Replacements in a nanobody designed against a Paenibacillus regulator

The starting design was a nanobody (VHH) modelled against a helical stretch of a Paenibacillus regulator and the neighbouring loop and strands. All structures and binding effects described here come from computation, not experiment.

Target sequence: MTSLLETRRLPEASLMENGPAAAVFLQEALPPADESGGPDAKVYEEIRQVIGDDAAAKRRVHYRTVYANGEEIRTEPGLLDSKFVLLLMERHSDWSPRLSEDGDVWLEKRIDDLSPGCKNNAYIGIDALGRLTLFQGPPRRDRALRTFYEIDQGALKSSLPEEMWRQLREGIRIQDADEYRSVLSTFSDYARDGSEQALYGQPGQRRD

Starting nanobody: EVQLVESGGGLVQAGGSLRLSCVASGINIGNDWLAWYRQPPGNERDWVATIVGGGTYYADSVKGRFTVSRDNAKNTLYLQMNSLEPEDTATYYCWDRDNEIWGQGTLVTVSS

Predicted complex (target, then binder):
Amino acid sequence: MTSLLETRRLPEASLMENGPAAAVFLQEALPPADESGGPDAKVYEEIRQVIGDDAAAKRRVHYRTVYANGEEIRTEPGLLDSKFVLLLMERHSDWSPRLSEDGDVWLEKRIDDLSPGCKNNAYIGIDALGRLTLFQGPPRRDRALRTFYEIDQGALKSSLPEEMWRQLREGIRIQDADEYRSVLSTFSDYARDGSEQALYGQPGQRRD
Amino acid sequence: EVQLVESGGGLVQAGGSLRLSCVASGINIGNDWLAWYRQPPGNERDWVATIVGGGTYYADSVKGRFTVSRDNAKNTLYLQMNSLEPEDTATYYCWDRDNEIWGQGTLVTVSS
């Protein structure tokens, strides 16, 4: 189903810790953060106050859901009056708010699970180029969603039971975040030199 | 299948009134988060009004002039528009946020 809320995919596993113009709202308030998953009440109220104080502003509101296998972004349609933005924050009080420098409001939530679309039919297997790959369904060229790293198949076959290699070729059904992480970790020992780093960038100079 | 169909748009003089309807089929809109948006010529869609639960909410530009309501027996969302101004000229869309479904739109033209 095509949503008129704008869906954007960002690079996986990037948890955004924003800085500066609103840095006080997110970075500085995080140390007392409740790790049980709720938003920091001080940050929430500070952002509510900023939005409420500028009653004439119109803003976009975005929802960012971070799953184990990636993130989903949805955007509330149109530019919204501050009163409606405050309503959205209240109705998503279990989401963590963030005010970006361009004035947009982000409501963010981490869910320790696979995304709903992925979860229903997720498999990890090997693509035609020998890369560990997430598929929507049993492995086929047109079902690949994301590649991770190239597998040294010789090393894998010599080190693991034939049944494991066969399961990888047929596709390993992934039903939750623990299985997803476990499979990626298990096969990372067989990644061909450099291919895992290509997926995550090069370690190197501290120029960043 | 599942659709929202707007009607009631047309040409009206400034100061006049129109009532827009949005009939849902294939879904029950009962407690859904429903909204009206409008798209003026050459511009992006702007939020107009929302009905969710027992609450109604309005953009500042239409507050006091427009009233959103729903009739669950008819599975229909309404927008009563009074004291229309030329700035209200737009294509009006109904939106069901819970199902993420838009209607096709109905054109409202307010002449001065």
């Amino acid at each position: 189903m095509t949503s008129l809320l704008e869906t954007r995919r960002l690079p996986e596993a990037s948890l955004m810790e924003n800085g500066p113009a609103a840095a006080v709202f997110l970075q500085e308030a995080l140390p007392p953060a409740d790790e049980s998953g709720g938003p920091d009440a001080k940050v929430y109220e500070e952002i509510r106050q900023v939005i409420g104080d500028d009653a004439a502003a119109k803003r976009r509101v975005h929802y960012r859901t971070v799953y184990a296998n990636g993130e989903e972004i949805r955007t509330e349609p149109g530019l919204l009056d501050s009163k409606f933005v405050l309503l959205l924050m209240e109705r998503h009080s279990d989401w963590s708010p963030r005010l970006s420098e361009d004035g947009d409001v982000w409501l963010e939530k981490r869910i320790d699970d696979l995304s709903p679309g992925c979860k229903n039919n997720a498999y990890i297997g090997i693509d035609a180029l020998g890369r560990l790959t997430l598929f929507q369904g049993p492995p086929r060229r047109d079902r690949a969603l994301r590649t991770f790293y190239e597998i040294d198949q010789g090393a894998l076959k010599s080190s693991l039971p034939e049944e494991m290699w066969r399961q990888l070729r047929e596709g390993i059904r992934i039903q939750d975040a623990d299985e997803y992480r476990s499979v990626l970790s298990t096969f990372s020992d067989y990644a061909r030199d450099g291919s895992e780093q290509a997926l995550y960038g090069q370690p190197g100079q501290r120029r960043d | 299948e599942v659709q929202l169909v707007e009607s009631g748009g047309g040409l009206v003089q400034a100061g006049g009134s129109l009532r827009l309807s949005c009939v849902a089929s294939g879904i029950n809109i009962g407690n859904d988060w429903l909204a009206w948006y409008r798209q003026p010529p050459g511009n992006e869609r702007d939020w107009v009004a929302t009905i969710v639960g027992g609450g109604t909410y309005y953009a500042d530009s239409v507050k006091g002039r427009f009233t959103v309501s729903r009739d669950n027996a008819k599975n229909t969302l309404y927008l009563q528009m009074n004291s229309l101004e030329p700035e209200d000229t737009a294509t009006y869309y109904c939106w069901d946020r819970d199902n993420e479904i838009w209607g096709q739109g109905t054109l409202v033209t307010v002449s001065s």

Numbering is sequential along each chain and follows no antibody scheme. The binder's Tyr37, Trp95 and Trp102 surrounded target Pro77, while its Trp33, Trp47, Thr50, Val52 and Tyr57 covered the surface running from target Leu80 to Arg91. Binder Glu44, Asp60 and Arg97 formed salt bridges with target Arg60, Lys83 and Glu76, respectively. Each variant was built from and compared with the incumbent, the best design up to that point.

Variant 1 combined W33R, Y57R and N99G and was predicted to be very harmful. It could not be placed reliably on the target. Binder Trp33 in CDR1 had lain against target Phe84, Leu88 and Arg91, and Tyr57 in CDR2 against Leu87, so positive charges probably suited this largely hydrophobic surface poorly.

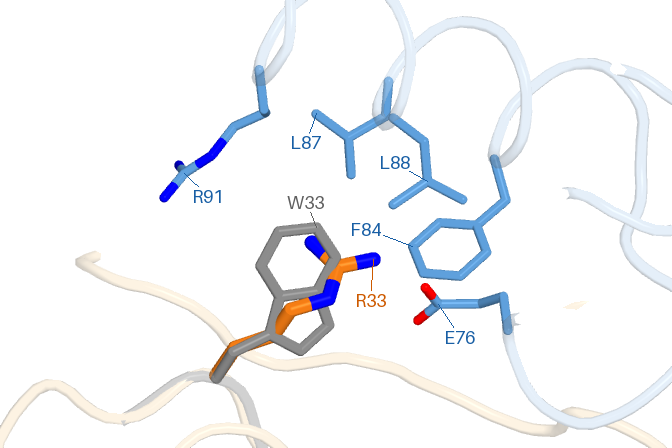
W33R near target Phe84, Leu88 and Arg91, laid onto the earlier pose, with the old side chain gray, the new one orange and target residues blue. Only one of the repeated predictions is pictured each time, with dashes for its possible hydrogen bonds; only those that persist from model to model count as bonds in the text.

R97P and N99I, both in CDR3, were predicted to be harmful, and again no dependable pose emerged. Proline could not reproduce the bonds from binder Arg97 to target Tyr63 and Glu76, and may have constrained the loop. Asn99 had only grazed the target.

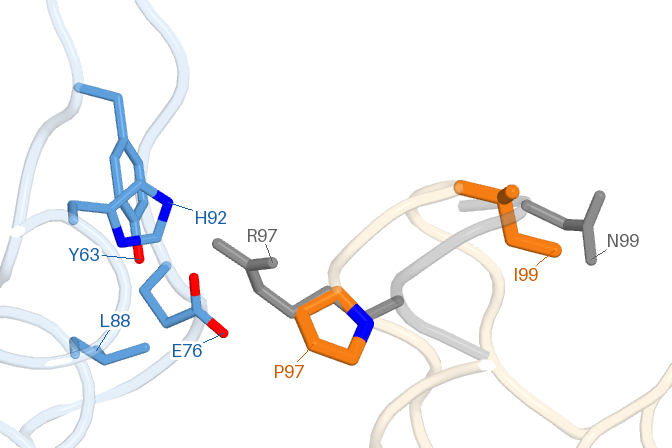
R97P and N99I with target Tyr63, Glu76, Leu88 and His92.

Y57F, A59D and R97D together were predicted to be severely harmful, leaving the binding geometry uncertain. The new aspartates fell at binder positions that had been near target Asp81 and Glu76, which suggested charge repulsion, though no single replacement could be blamed.

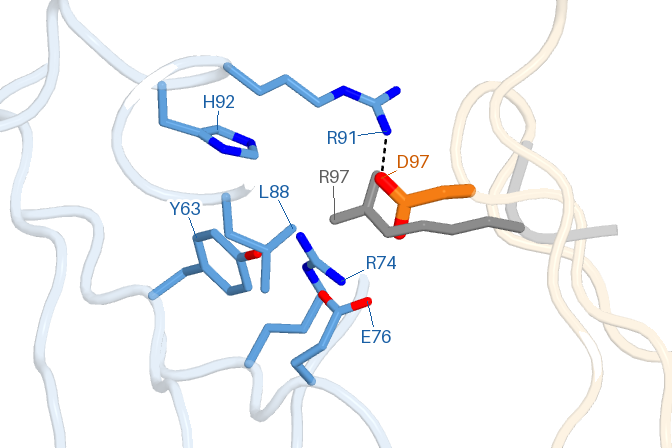
R97D with target residues including Tyr63, Glu76 and Arg91.

The combination of T50I, R97E and E100W was predicted to be helpful and became the incumbent. In CDR3, Glu100 had scarcely reached the target, whereas Trp100 spread across target Tyr63, Arg74, Thr75 and Glu76, plausibly burying more surface. Binder Glu97 hydrogen-bonded to target Tyr63 and His92, although it now placed a like charge near Glu76. Ile50 in CDR2 kept the contact with target Phe84. The binder also gained a salt bridge from Asp98 to target Arg91 and a hydrogen bond from Trp95 to target Glu76, while Asp60 lost its backbone bond to target Asp81.

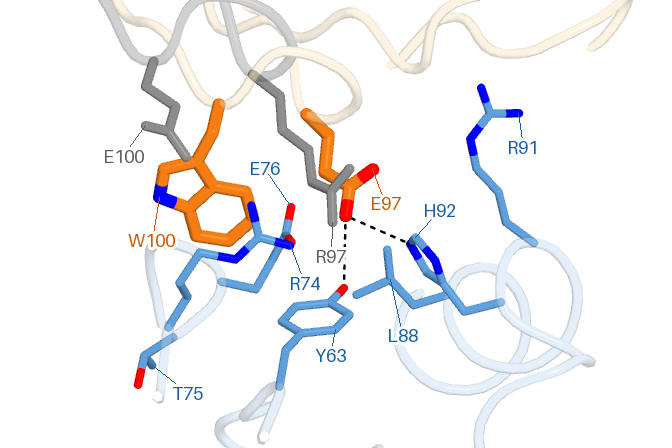
R97E and E100W with target Tyr63, Arg74, Thr75, Glu76 and His92.

I50N with Y58N, both in CDR2, was predicted to be harmless but no improvement, so the incumbent stayed. Asn50 still met target Phe84, and Asn58 made a backbone hydrogen bond to target Lys83, which the tyrosine had only brushed. Loss of the hydrogen bonds from binder Glu97 may have offset this gain.

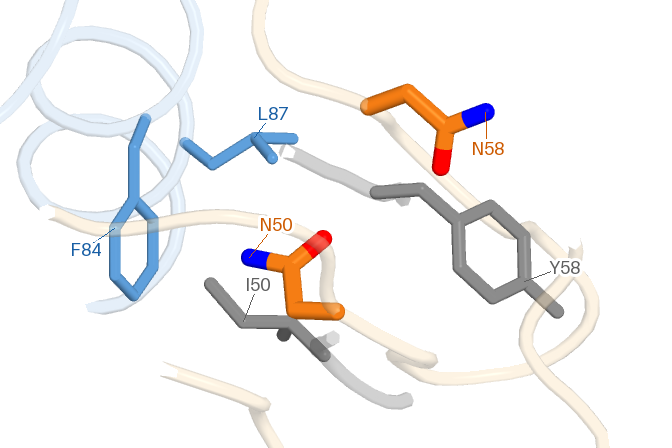
I50N and Y58N with target Phe84 and Leu87.

For G30R, I50T and V52A, the predicted effect was neutral, and they were not kept. Binder position 30 in CDR1 stayed clear of the target, Thr50 still touched target Phe84, and Ala52 gave up the valine's contact with target Arg91. Neither that contact nor the lost bond between binder Trp95 and target Glu76 appeared essential.

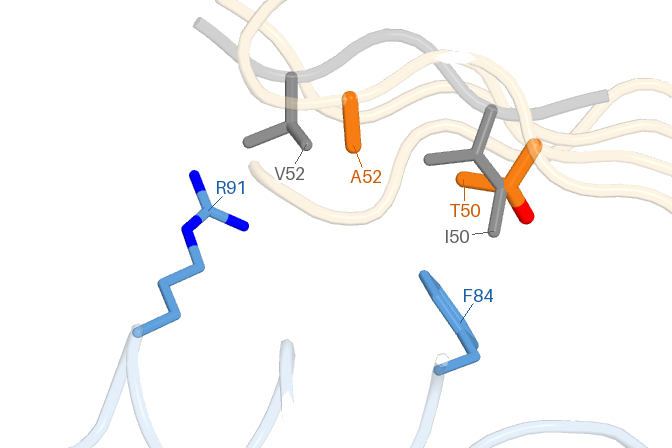
I50T and V52A with target Phe84 and Arg91.

Variant 7 carried N31Y, E97G and D98Y and was predicted to be highly harmful, with no credible pose. Binder Asn31 in CDR1 had been peripheral, but the other replacements removed the carboxylates that bonded to target Tyr63, His92 and Arg91. Glycine may also have loosened CDR3.

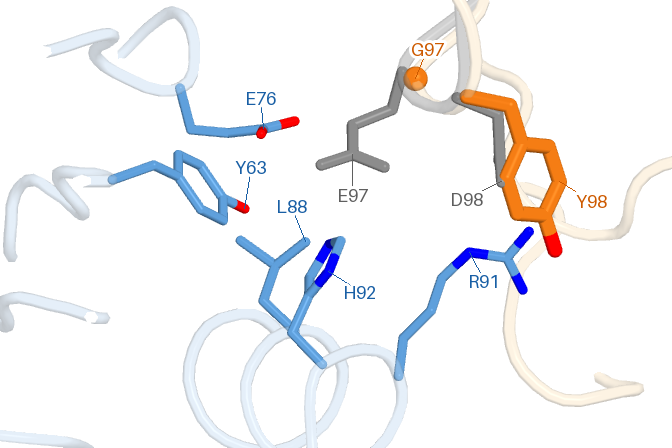
E97G and D98Y, laid onto the earlier pose, with target Tyr63, Arg91 and His92.

N31R and E97I were predicted to be harmless, without displacing the incumbent. Arg31 made no lasting contact. The pose shifted, binder Ile97 settled against target Phe84, and Trp33 left target Leu88. Hydrophobic packing, together with relief of the repulsion from target Glu76, may have compensated for the glutamate's hydrogen bonds.

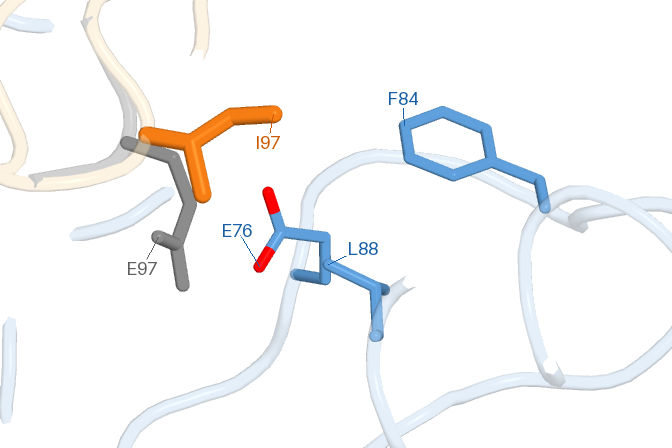
E97I with target Glu76, Phe84 and Leu88, the old binder laid onto the new pose.

The set W33Q, Y57I and E97M was predicted to be very harmful and could not be positioned with confidence. Binder Trp33 had covered target Leu87, Leu88 and Arg91, and a smaller, polar glutamine was probably a poor substitute. The ring of Tyr57 on target Leu87 and the polar bonds of Glu97 were removed at the same time, so the cause was not isolated.

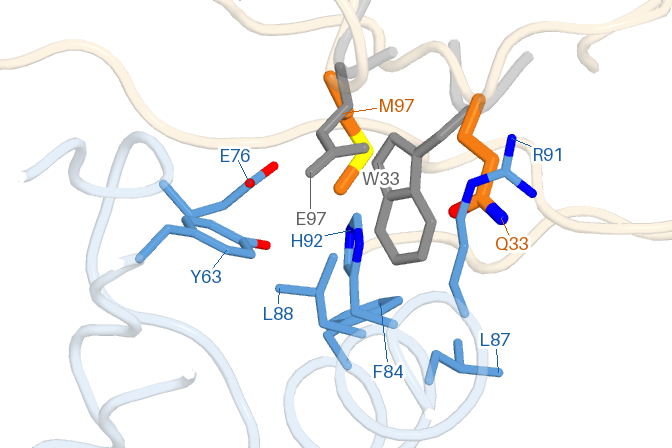
W33Q and E97M, laid onto the earlier pose, with target Tyr63, Leu87, Leu88 and Arg91.

Combining D32E, E97R and W100E was predicted to be strongly harmful. Glu32 in CDR1 did not engage the target. In a shifted pose, binder Arg97 recovered its salt bridge to target Glu76 but approached the positive Arg91, and Glu100 paired with target Arg74. These ion pairs apparently could not replace the broad contact of the tryptophan.

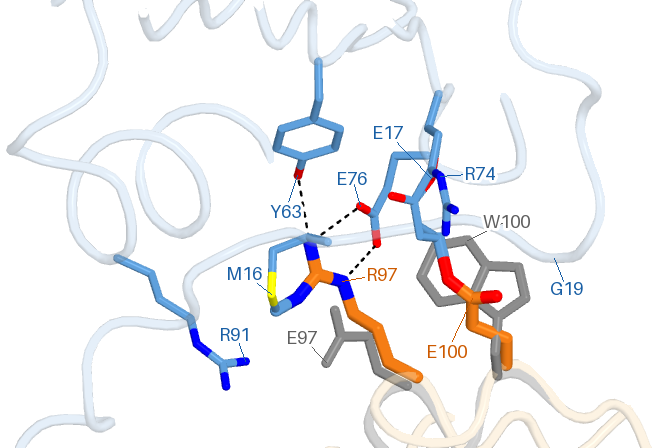
E97R and W100E with target Tyr63, Arg74, Glu76 and Arg91, the old binder laid onto the new pose.

N31R, Y58H and D98R were likewise predicted to be very harmful. None of the new side chains held a stable contact. The charge reversal at binder position 98 broke the salt bridge to target Arg91, which Glu97 took over while losing its bond to target Tyr63. Since N31R had been tolerated earlier and Tyr58 made little contact, D98R was the likeliest cause.

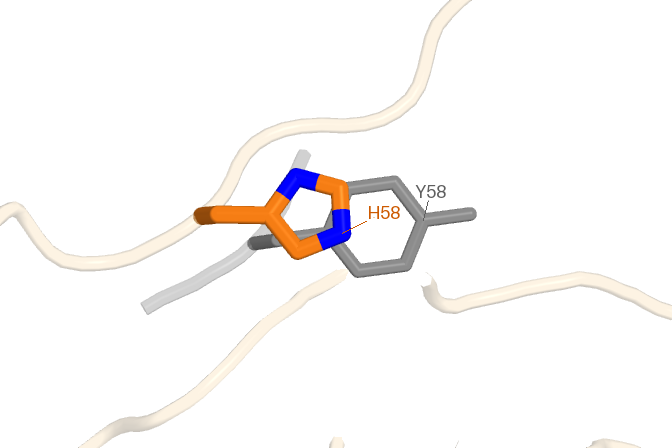
Y58H, with no target residue close enough to be drawn.

Shortening two side chains through I50V and E97D was predicted to be harmless, and the incumbent was retained. Val50 still rested on target Phe84. Asp97 remained near target Glu76 but exchanged the hydrogen bonds to Tyr63 and His92 for a salt bridge to Arg91, seemingly an even trade.

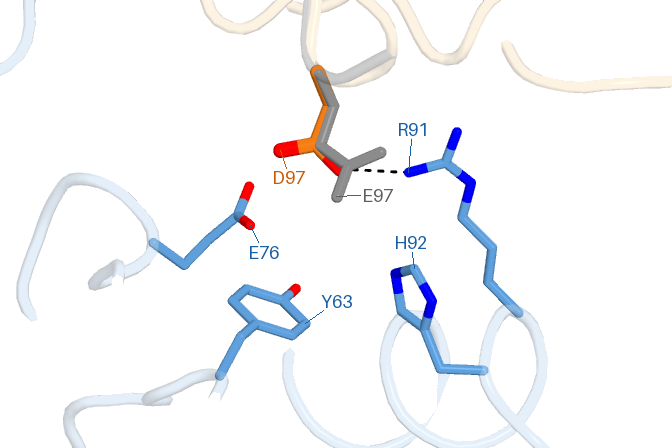
E97D with target Tyr63, Glu76, Arg91 and His92, the old binder laid onto the new pose.

Variant 13, with E97R, D98N and W100E, was predicted to be severely harmful. Binder Arg97 bonded to target Tyr63, His92 and Glu76, and Glu100 to target Arg74. However, the tryptophan's packing was gone and Asn98 no longer held target Arg91, losses that probably outweighed the new polar contacts.

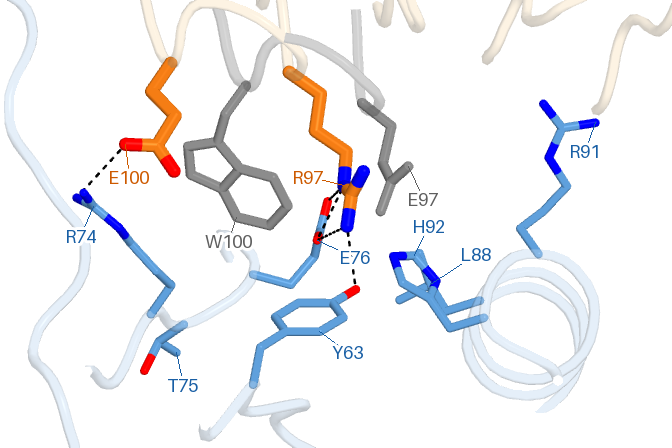
E97R and W100E with target Tyr63, Arg74, Glu76 and His92.

Introducing amides through I50Q, E97Q and D98N was predicted to be markedly harmful. Gln50 stayed on target Phe84, Gln97 hydrogen-bonded to target Tyr63, Glu76 and Arg91, and Asn98 also bonded to Arg91. With Trp100 still present, the result suggested that neutral hydrogen bonds were a poor substitute for a charge opposite target Arg91, although Gln50 may have contributed.

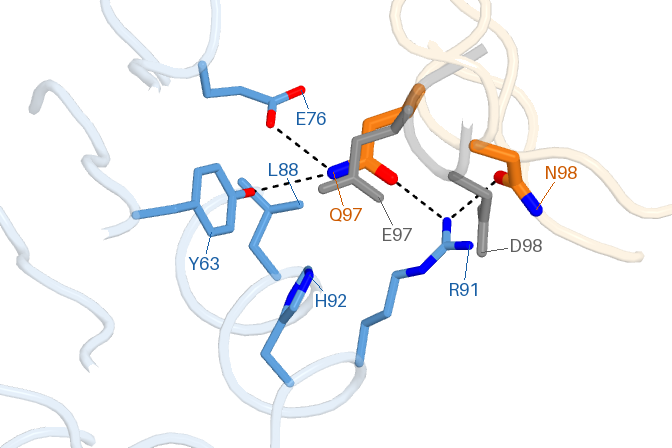
E97Q and D98N with target Tyr63, Glu76, Arg91 and His92.

D32I with Y57I was predicted to be helpful, and this variant became the incumbent. Ile32 made no persistent contact, where the aspartate had just reached target Arg91. Ile57 lay against target Lys83, whereas the tyrosine had touched Leu87, and binder Asp60 regained its backbone bond to target Asp81, despite their like charges. Binder Trp33, Trp95 and Glu97 lost contacts, so the interface did not clearly explain the gain. The result did suggest that Y57I alone had not caused the harm in variant 9.

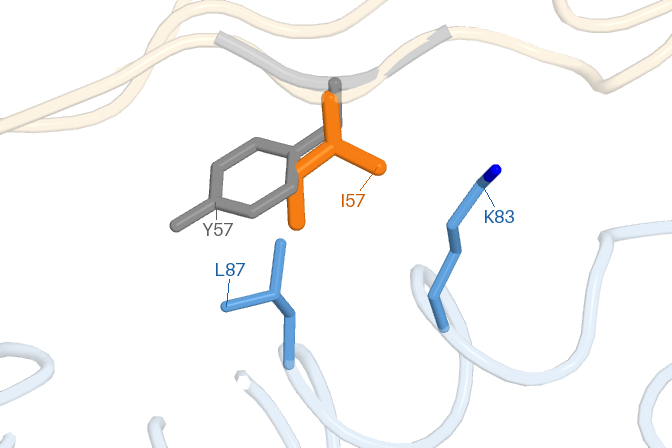
Y57I with target Lys83 and Leu87, the old binder laid onto the new pose.

This variant, carrying D32I, T50I, Y57I, R97E and E100W, was the best overall. It was predicted to be far better than the starting design, with moderate confidence in the modelled interface.

Final nanobody: EVQLVESGGGLVQAGGSLRLSCVASGINIGNIWLAWYRQPPGNERDWVAIIVGGGTIYADSVKGRFTVSRDNAKNTLYLQMNSLEPEDTATYYCWDEDNWIWGQGTLVTVSS

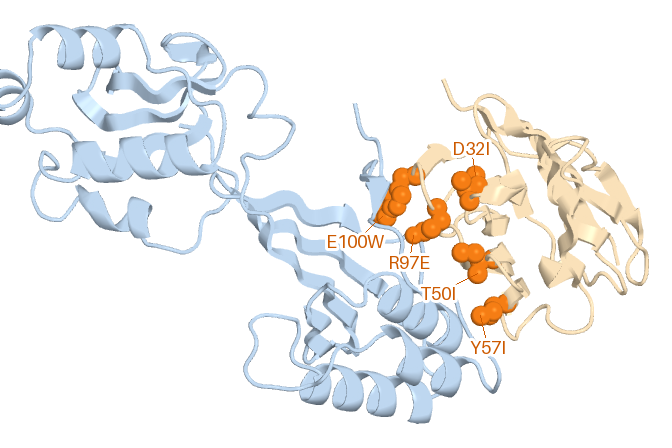
The final complex, with the target pale blue, the binder pale orange and side chains that differ from the start as orange spheres.

The predictions favored large aromatic side chains at binder positions 100, over target Tyr63 and Arg74 to Glu76, and 33, beside target Arg91, along with an aspartate at 98 to pair with that arginine. Every variant that replaced Trp33, Asp98 or the acquired Trp100 fared much worse, though always alongside other replacements. Binder Tyr37, Trp95 and Trp102 around target Pro77, Trp47 on target Leu80, Asp81 and Phe84, and the salt bridges from Glu44 and Asp60 persisted in the final design but were never varied.

Binder position 50 accepted small or medium side chains against target Phe84, and isoleucine suited position 57 in combination with Ile32. Once Trp100 was present, position 97 accommodated glutamate, aspartate or isoleucine. The predictions argued against charged or polar replacements for the two tryptophans at 33 and 100, and against removing or reversing the negative charge facing target Arg91.